Interviewer: What chemical problem does this site on a bacterial TOBE domain-containing protein pose?

Designer: It presents a strand whose backbone needs hydrogen-bond partners, with hydrophobic side chains lying close to charged ones. A binder has to cover the greasy parts without stranding the polar groups. All structures and outcomes here are computed, not measured, and each design is judged at its predicted interface.

Interviewer: The target sequence is: MVTHDQEEALTMADRILVMDKGRLAQNGSPFDIYDRPATPFVAAFIGSMNFLQNAVKVGDAVYRVGGCDLQIKGENGTRREAVGSSATIAIRPEDIMIWADRREAHNTVLTEVQRIEYRGSIFRVGLQLKACNENTALVEADVPSEKIRRLNICPAMALPVQFPMDRLRVYSA

The starting minibinder, of 72 residues, is: GKKRMKLIFSEADKKKMKELAKVKDPKLQKALKEMKKIIETGELDLTEEEFEEFLETLEKEGVEEAIKSIAN

Predicted starting complex, target first:
């Protein structure tokens, strides 16, 4: 959800400068700041973001977190880090796809619904990742109210989700 | 023409500015007042030349000096 102050920044400015630790973290258009945040601080400032901590690089553009292997489109992550490097994986709640079975099974993860929060046209759904019989991470997904009703999404329900490769971001630990 | 810029600061940077605002030095009070005003609104309207100079000062001197340079 975008707050009033965040909405003001996104709509009123031609350029946004985000400062962190006395230094310029990112300078860009409102769209670039939102769509391609350069640091976790920038990512967390505007909108909502899920951070999957303690990811480990296990292959070319492949990261393991909580027993799940997630493939990330190369241009959205660091490319030269060695296998075994630690990272933080990030994705926005609106980018997580619920019950997505269209094309590929890439980055499909089984979850359990933990909570559901009404927000009008969408619900924010808390999801526990259940990769390889381990409960390792919580994420939030924004689900249209129509889909909540159609799929009868409720707490404790098993729910497959997909993390689109082009919407995942990687930050060095 | 001038472009609207929005400055966004981390909580650590905001805390640093709040500590500077407690300084009672009269010479610093004017600069801090103008800087606080810019930080509170987060809005700057600059030409491309002014923007490039602001960025240069920001990289070399830091955010506090960059804001002071345009507040004067």
């Amino acid at each position: 959800m975008v707050t009033h102050d965040q909405e003001e920044a996104l709509t009123m400015a031609d350029r946004i400068l985000v400062m962190d630790k006395g230094r310029l973290a990112q300078n860009g258009s409102p769209f670039d700041i939102y769509d391609r945040p350069a640091t976790p601080f920038v990512a967390a400032f505007i909108g909502s973001m899920n951070f999957l901590q303690n990811a480990v690089k296990v292959g070319d553009a492949v990261y393991r977190v909580g027993g799940c292997d997630l493939q990330i489109k190369g241009e959205n992550g660091t490319r030269r880090e060695a296998v075994g490097s630690s990272a933080t994986i990030a994705i926005r709640p609106e980018d997580i796809m619920i019950w997505a079975d269209r094309r590929e099974a890439h980055n499909t993860v089984l979850t359990e619904v933990q909570r559901i929060e009404y927000r009008g046209s969408i619900f924010r759904v808390g999801l526990q990742l259940k990769a390889c019989n381990e409960n390792t991470a919580l994420v939030e997904a924004d689900v249209p109210s129509e889909k909540i009703r159609r799929l009868n999404i409720c707490p404790a329900m098993a729910l497959p989700v997909q993390f689109p490769m082009d919407r995942l971001r990687v930050y060095s630990a | 023409g001038k472009k609207r810029m929005k400055l966004i600061f981390s909580e650590a940077d905001k805390k640093k500015m709040k500590e500077l605002a407690k300084v009672k030095d009269p010479k610093l009070q004017k600069a801090l007042k103008e800087m606080k005003k810019i930080i509170e609104t987060g809005e700057l309207d600059l030409t491309e030349e002014e923007f490039e100079e602001f960025l240069e000062t920001l990289e070399k001197e830091g955010v506090e000096e960059a804001i002071k340079s345009i507040a004067n």

How do they meet?

Designer: The binder's first strand pairs with the target's, with binder R4, K6, L8's position and S10 forming backbone hydrogen bonds along the stretch from target D14 to M19. Binder D13 reaches the loop beyond, while F51, F54, L58 and V63 lean in from the binder's helices. This design is our first template, meaning the best so far, against which each mutation is compared.

Interviewer: The first round is D13A, in the binder's first helix. What happens?

Designer: Predicted binding is weaker. The aspartate hydrogen-bonds to the backbone of target K21 and G22. Alanine's side chain cannot do that, which may be why the variant has no reliably predicted placement. The template keeps D13.

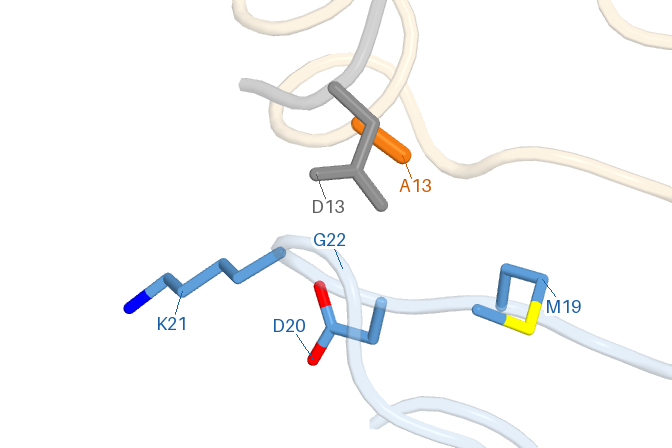
Binder D13A beside target M19, D20, K21 and G22, with the old side chain gray, the new one orange and target residues blue. These views use one predicted model apiece and draw its polar contacts as dashes; the text goes by what most predictions agree on, which may be fewer bonds.

Interviewer: What about M17L, in the same helix?

Designer: It is expected to enhance affinity. Neither side chain makes a lasting contact with the target, so direct contacts don't explain the gain. Elsewhere, binder R4 now rests against target M12, possibly through a shift in the binder's own packing. M17L enters the template.

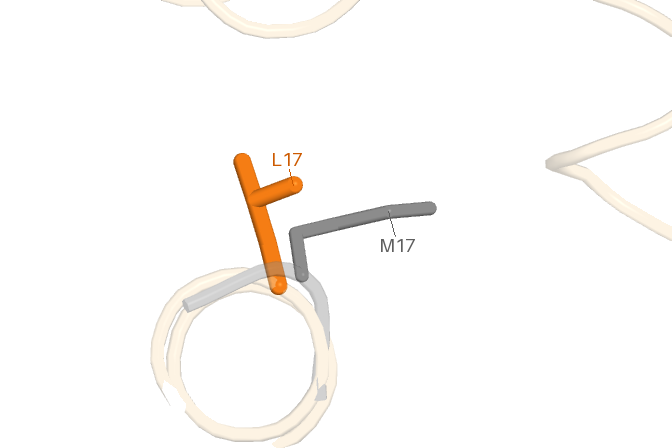
Binder M17L, with no target residue near enough to be drawn.

Interviewer: And I8L, on the binder's pairing strand?

Designer: Predicted binding is stronger. Leucine keeps the backbone bonds to target L17 and M19 and the contacts with I16, V18 and F45, and also reaches I46. Branching farther from the backbone may suit this hydrophobic patch. Binder L7 gains contact with target M19, although binder S10 loses its bond to M19 and its contacts with D20 and F41. I8L is carried forward.

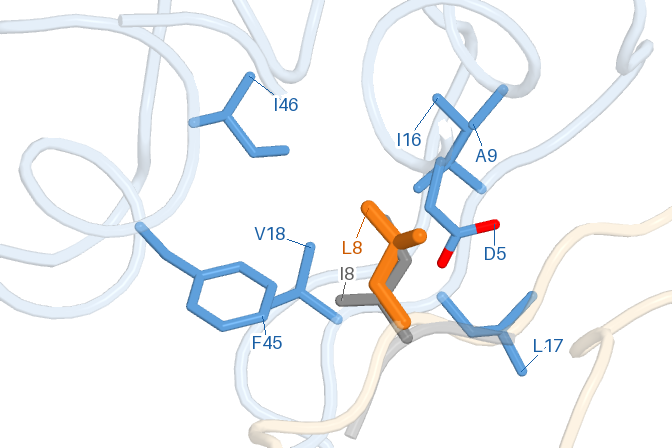
Binder I8L among target residues including I16, V18, F45 and I46.

Interviewer: Next door, what does L7V do?

Designer: It is predicted to boost binding. Leucine touches target L17 and M19, whereas valine here touches only L17. However, binder S10 regains its backbone bond to target M19 and now both touches and hydrogen-bonds to D20. The smaller, strand-favoring valine may let the end of the strand settle. That apparently outweighs binder L8 losing target V18 and I46, and binder L58 losing target L24. The template takes L7V.

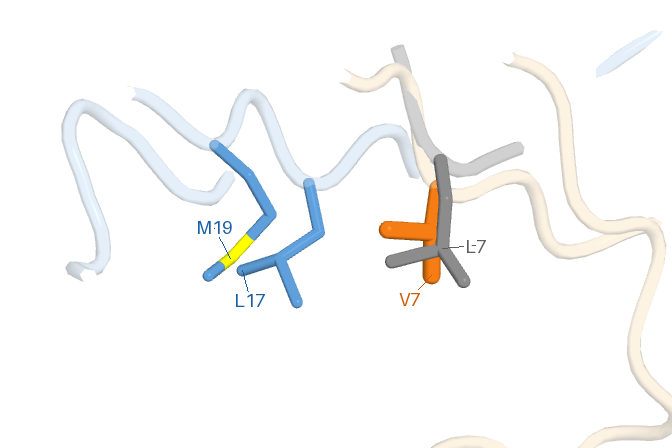
Binder L7V next to target L17 and M19.

Interviewer: How does D13A fare on this updated template?

Designer: Predicted binding is much weaker. The aspartate by now hydrogen-bonds to the backbone of target D20 as well as K21 and G22, and with alanine the complex cannot be modelled with confidence. This suggests that D13 anchors the binder to that loop, and it stays.

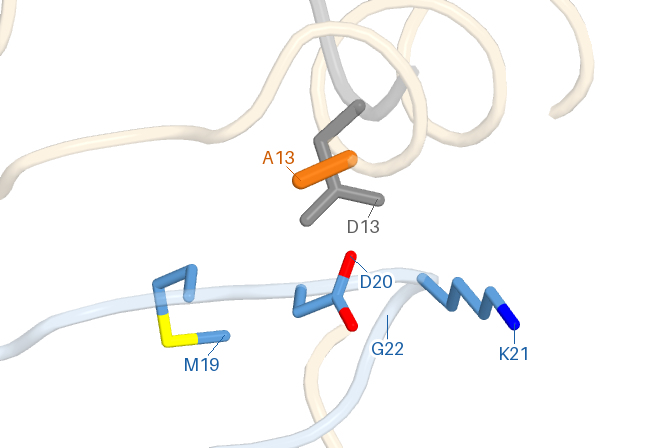
Binder D13A by the target stretch M19, D20, K21 and G22.

Interviewer: What comes of L55F, in the binder's third helix?

Designer: This mutation is expected to enhance affinity. Leucine meets only target L17, while phenylalanine spans L17 and L24, plausibly covering more hydrophobic surface. Farther off, binder R4 gains a hydrogen bond to the backbone of target M12 and a salt bridge with target D14, which may contribute. L55F joins the template.

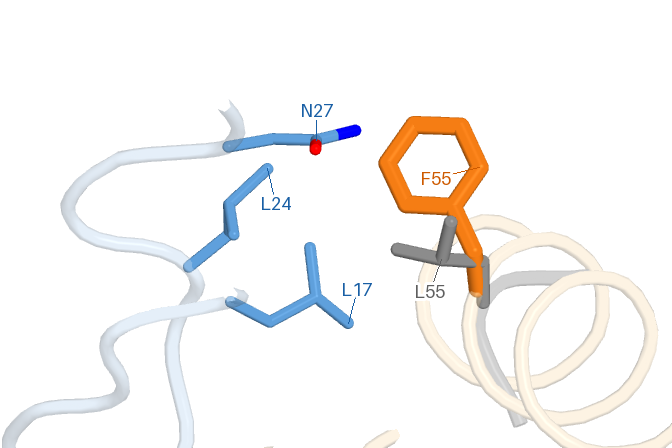
Binder L55F with target L17, L24 and N27.

Interviewer: And F51H, a turn earlier in that helix?

Designer: It is predicted to diminish binding. Phenylalanine lies across target R15, I16 and L17, but histidine retains only L17. A smaller, more polar ring seems a poorer cover for this part of the strand, so F51 remains.

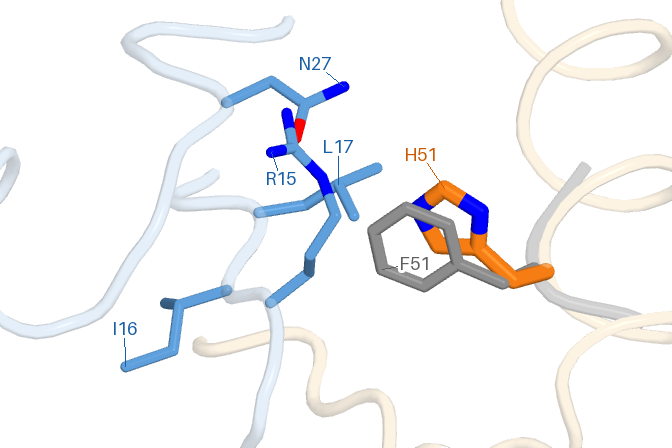
Binder F51H near target R15, I16, L17 and N27.

Interviewer: Back on the binder's strand, what about V7Y?

Designer: Affinity is expected to drop sharply. In the current template, valine touches both target L17 and M19. With tyrosine there is no dependable model of the complex, so I can only infer that a bulky ring with a hydroxyl fits badly there. V7 stays.

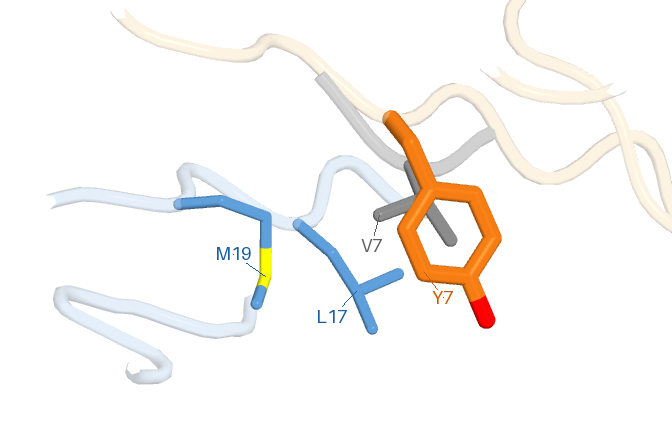
Binder V7Y alongside target L17 and M19.

Interviewer: How does K6M, on the same strand, turn out?

Designer: Predicted binding is far weaker. Methionine keeps lysine's contacts with target A9 and A13 and the backbone bonds to R15 and L17, and adds E8, so local contacts don't explain it. Elsewhere, binder R4 loses its bond to target M12 and its salt bridge with D14, and binder S10 loses its hydrogen bond to target D20. Those losses may outweigh the gains, which include a salt bridge from binder K14 to target D5. The template retains K6.

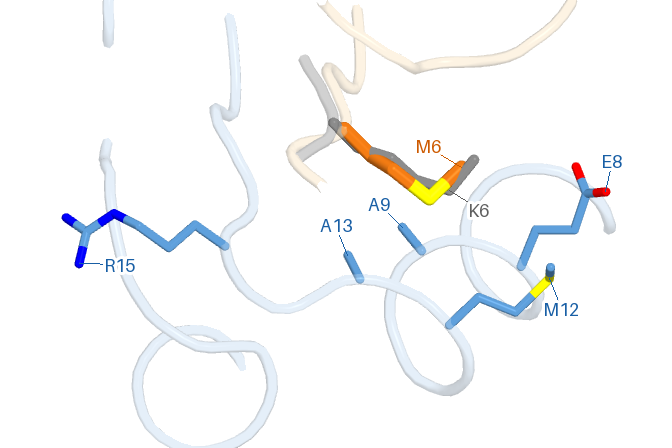
Binder K6M amid target E8, A9, M12, A13 and R15.

Interviewer: What does the neighboring mutation M5D do?

Designer: It is expected to reduce affinity greatly. Methionine lies against target R15, and aspartate keeps that contact while adding a salt bridge. Binder K6 and K14 also pair with target E8 and D5, respectively. But binder R4 loses its bridge to target D14, binder D13 loses target M19, and binder F51 loses target I16. Aspartate is a poor strand former and costly to strip of water, which could outweigh the new charge pairs. M5 is kept.

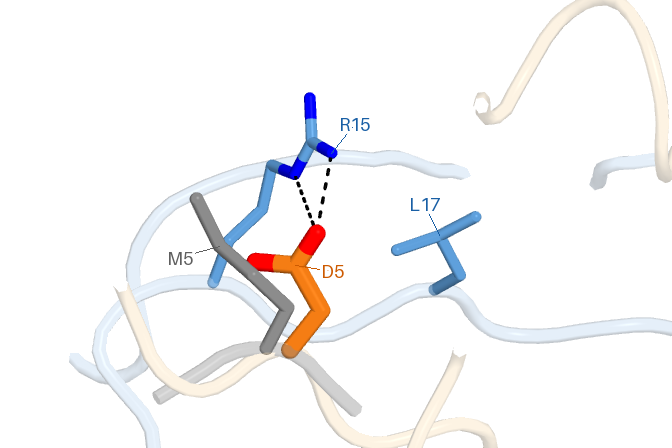
Binder M5D with target R15 and L17.

Interviewer: And F55M, in the binder's third helix?

Designer: Predicted binding is about the same. Methionine holds on to target L17 and trades L24 for N27, while binder F51 loses target I16. Apparently neither an aromatic ring nor the L24 contact is essential, and a hydrophobic side chain reaching farther than leucine may be enough. The template stays with F55.

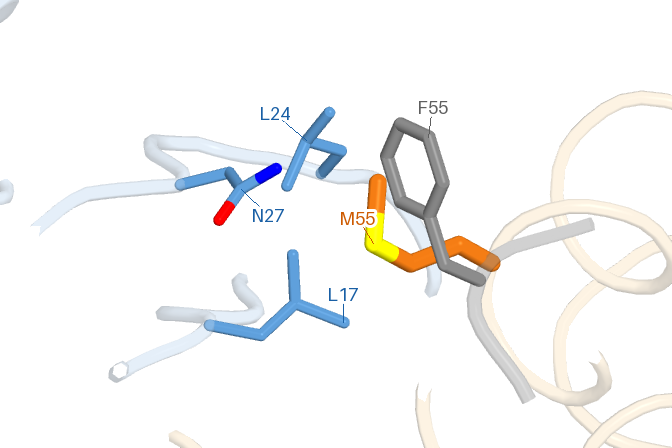
Binder F55M beside target L17, L24 and N27.

Interviewer: What happens with D13F in the binder?

Designer: It is predicted to diminish binding severely. Aspartate touches target M19 and D20 and bonds to the backbone of D20, K21 and G22. Phenylalanine offers bulk but no such hydrogen bonds, and the variant's position on the target is uncertain. Hydrophobic surface seems no substitute here, and D13 stays.

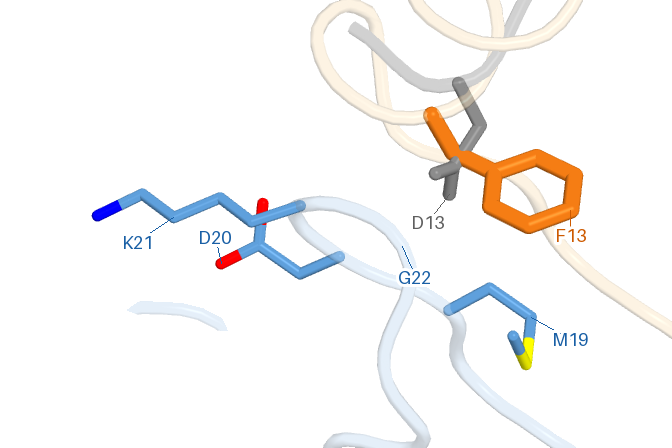
Binder D13F near target M19, D20, K21 and G22.

Interviewer: How about binder F51Q?

Designer: Predicted binding is much weaker. The ring covering target R15, I16 and L17 gives way to a flexible, polar amide, and no trustworthy arrangement of the complex emerges. Together with the histidine result, this points to a need for a large nonpolar side chain. F51 is retained.

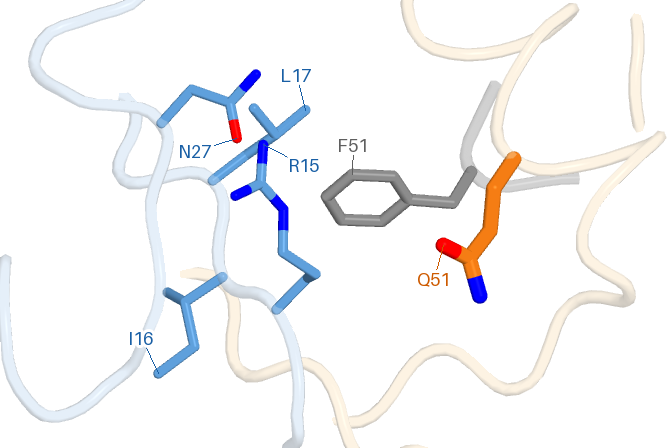
Binder F51Q laid onto the earlier design's pose, with target R15, I16, L17 and N27.

Interviewer: And V7E, on the pairing strand?

Designer: That is expected to reduce affinity by a wide margin. Valine sits against target L17 and M19, where glutamate would presumably bring a charge into hydrophobic surroundings. The prediction cannot place this variant reliably, so its contacts are unknown. The template keeps V7.

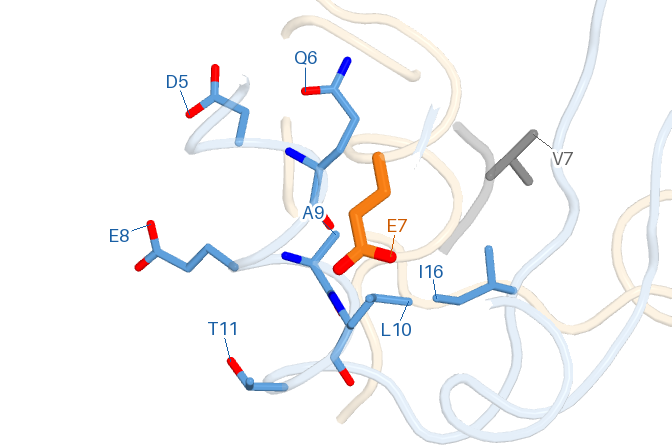
Binder V7E laid onto the earlier design's pose, with target residues including D5, E8, A9 and I16.

Interviewer: What does binder D13E do?

Designer: Predicted binding is weaker. Glutamate still bonds to the backbone of target K21 and G22, but loses the bond to D20 and the contacts with M19 and D20. It also avoids aspartate's close approach to the like charge of target D20, yet that seems not to compensate. The shorter side chain probably fits the loop better, and D13 remains.

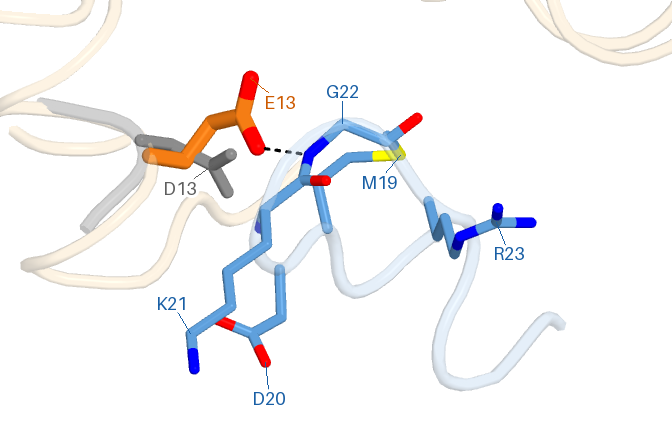
Binder D13E with target M19, D20, K21, G22 and R23.

Interviewer: Which design comes out best overall?

Designer: The template carrying L7V/I8L/M17L/L55F. Its predicted binding is far stronger than that of the start, and its interface is modelled with confidence.

Its sequence is: GKKRMKVLFSEADKKKLKELAKVKDPKLQKALKEMKKIIETGELDLTEEEFEEFFETLEKEGVEEAIKSIAN

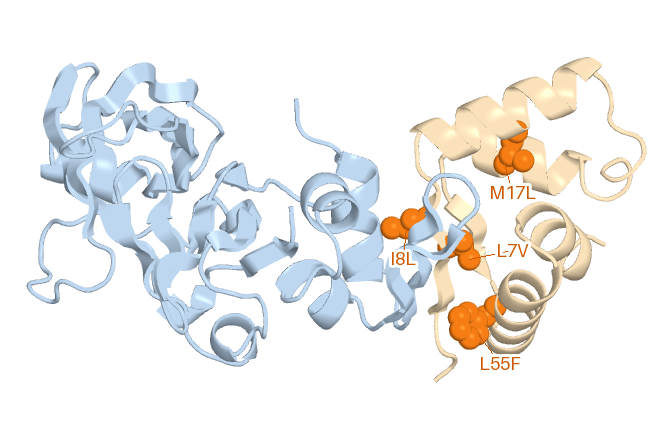
The whole final complex, with the target pale blue, the binder pale orange and the side chains of L7V/I8L/M17L/L55F as orange spheres.

Interviewer: So what does this target want from a binder?

Designer: The predictions favor a strand paired along target D14 to M19, held at its ends by binder R4 and S10. Within that binder strand, they prefer methionine to aspartate at 5, lysine to methionine at 6, compact valine at 7, and leucine at 8, facing target I16 and F45. Beyond it, binder D13 supplies a short carboxylate for the target loop's backbone, and alanine, phenylalanine and even glutamate fall short.

Over target L17 and M19, they favor hydrophobic cover from binder F51 and from phenylalanine or methionine at 55, alongside the untested F9, F54, L58 and V63. Leucine at binder position 17 appears to help indirectly. They argue against polar replacements at 51, tyrosine or glutamate at 7, and trading established contacts for new salt bridges.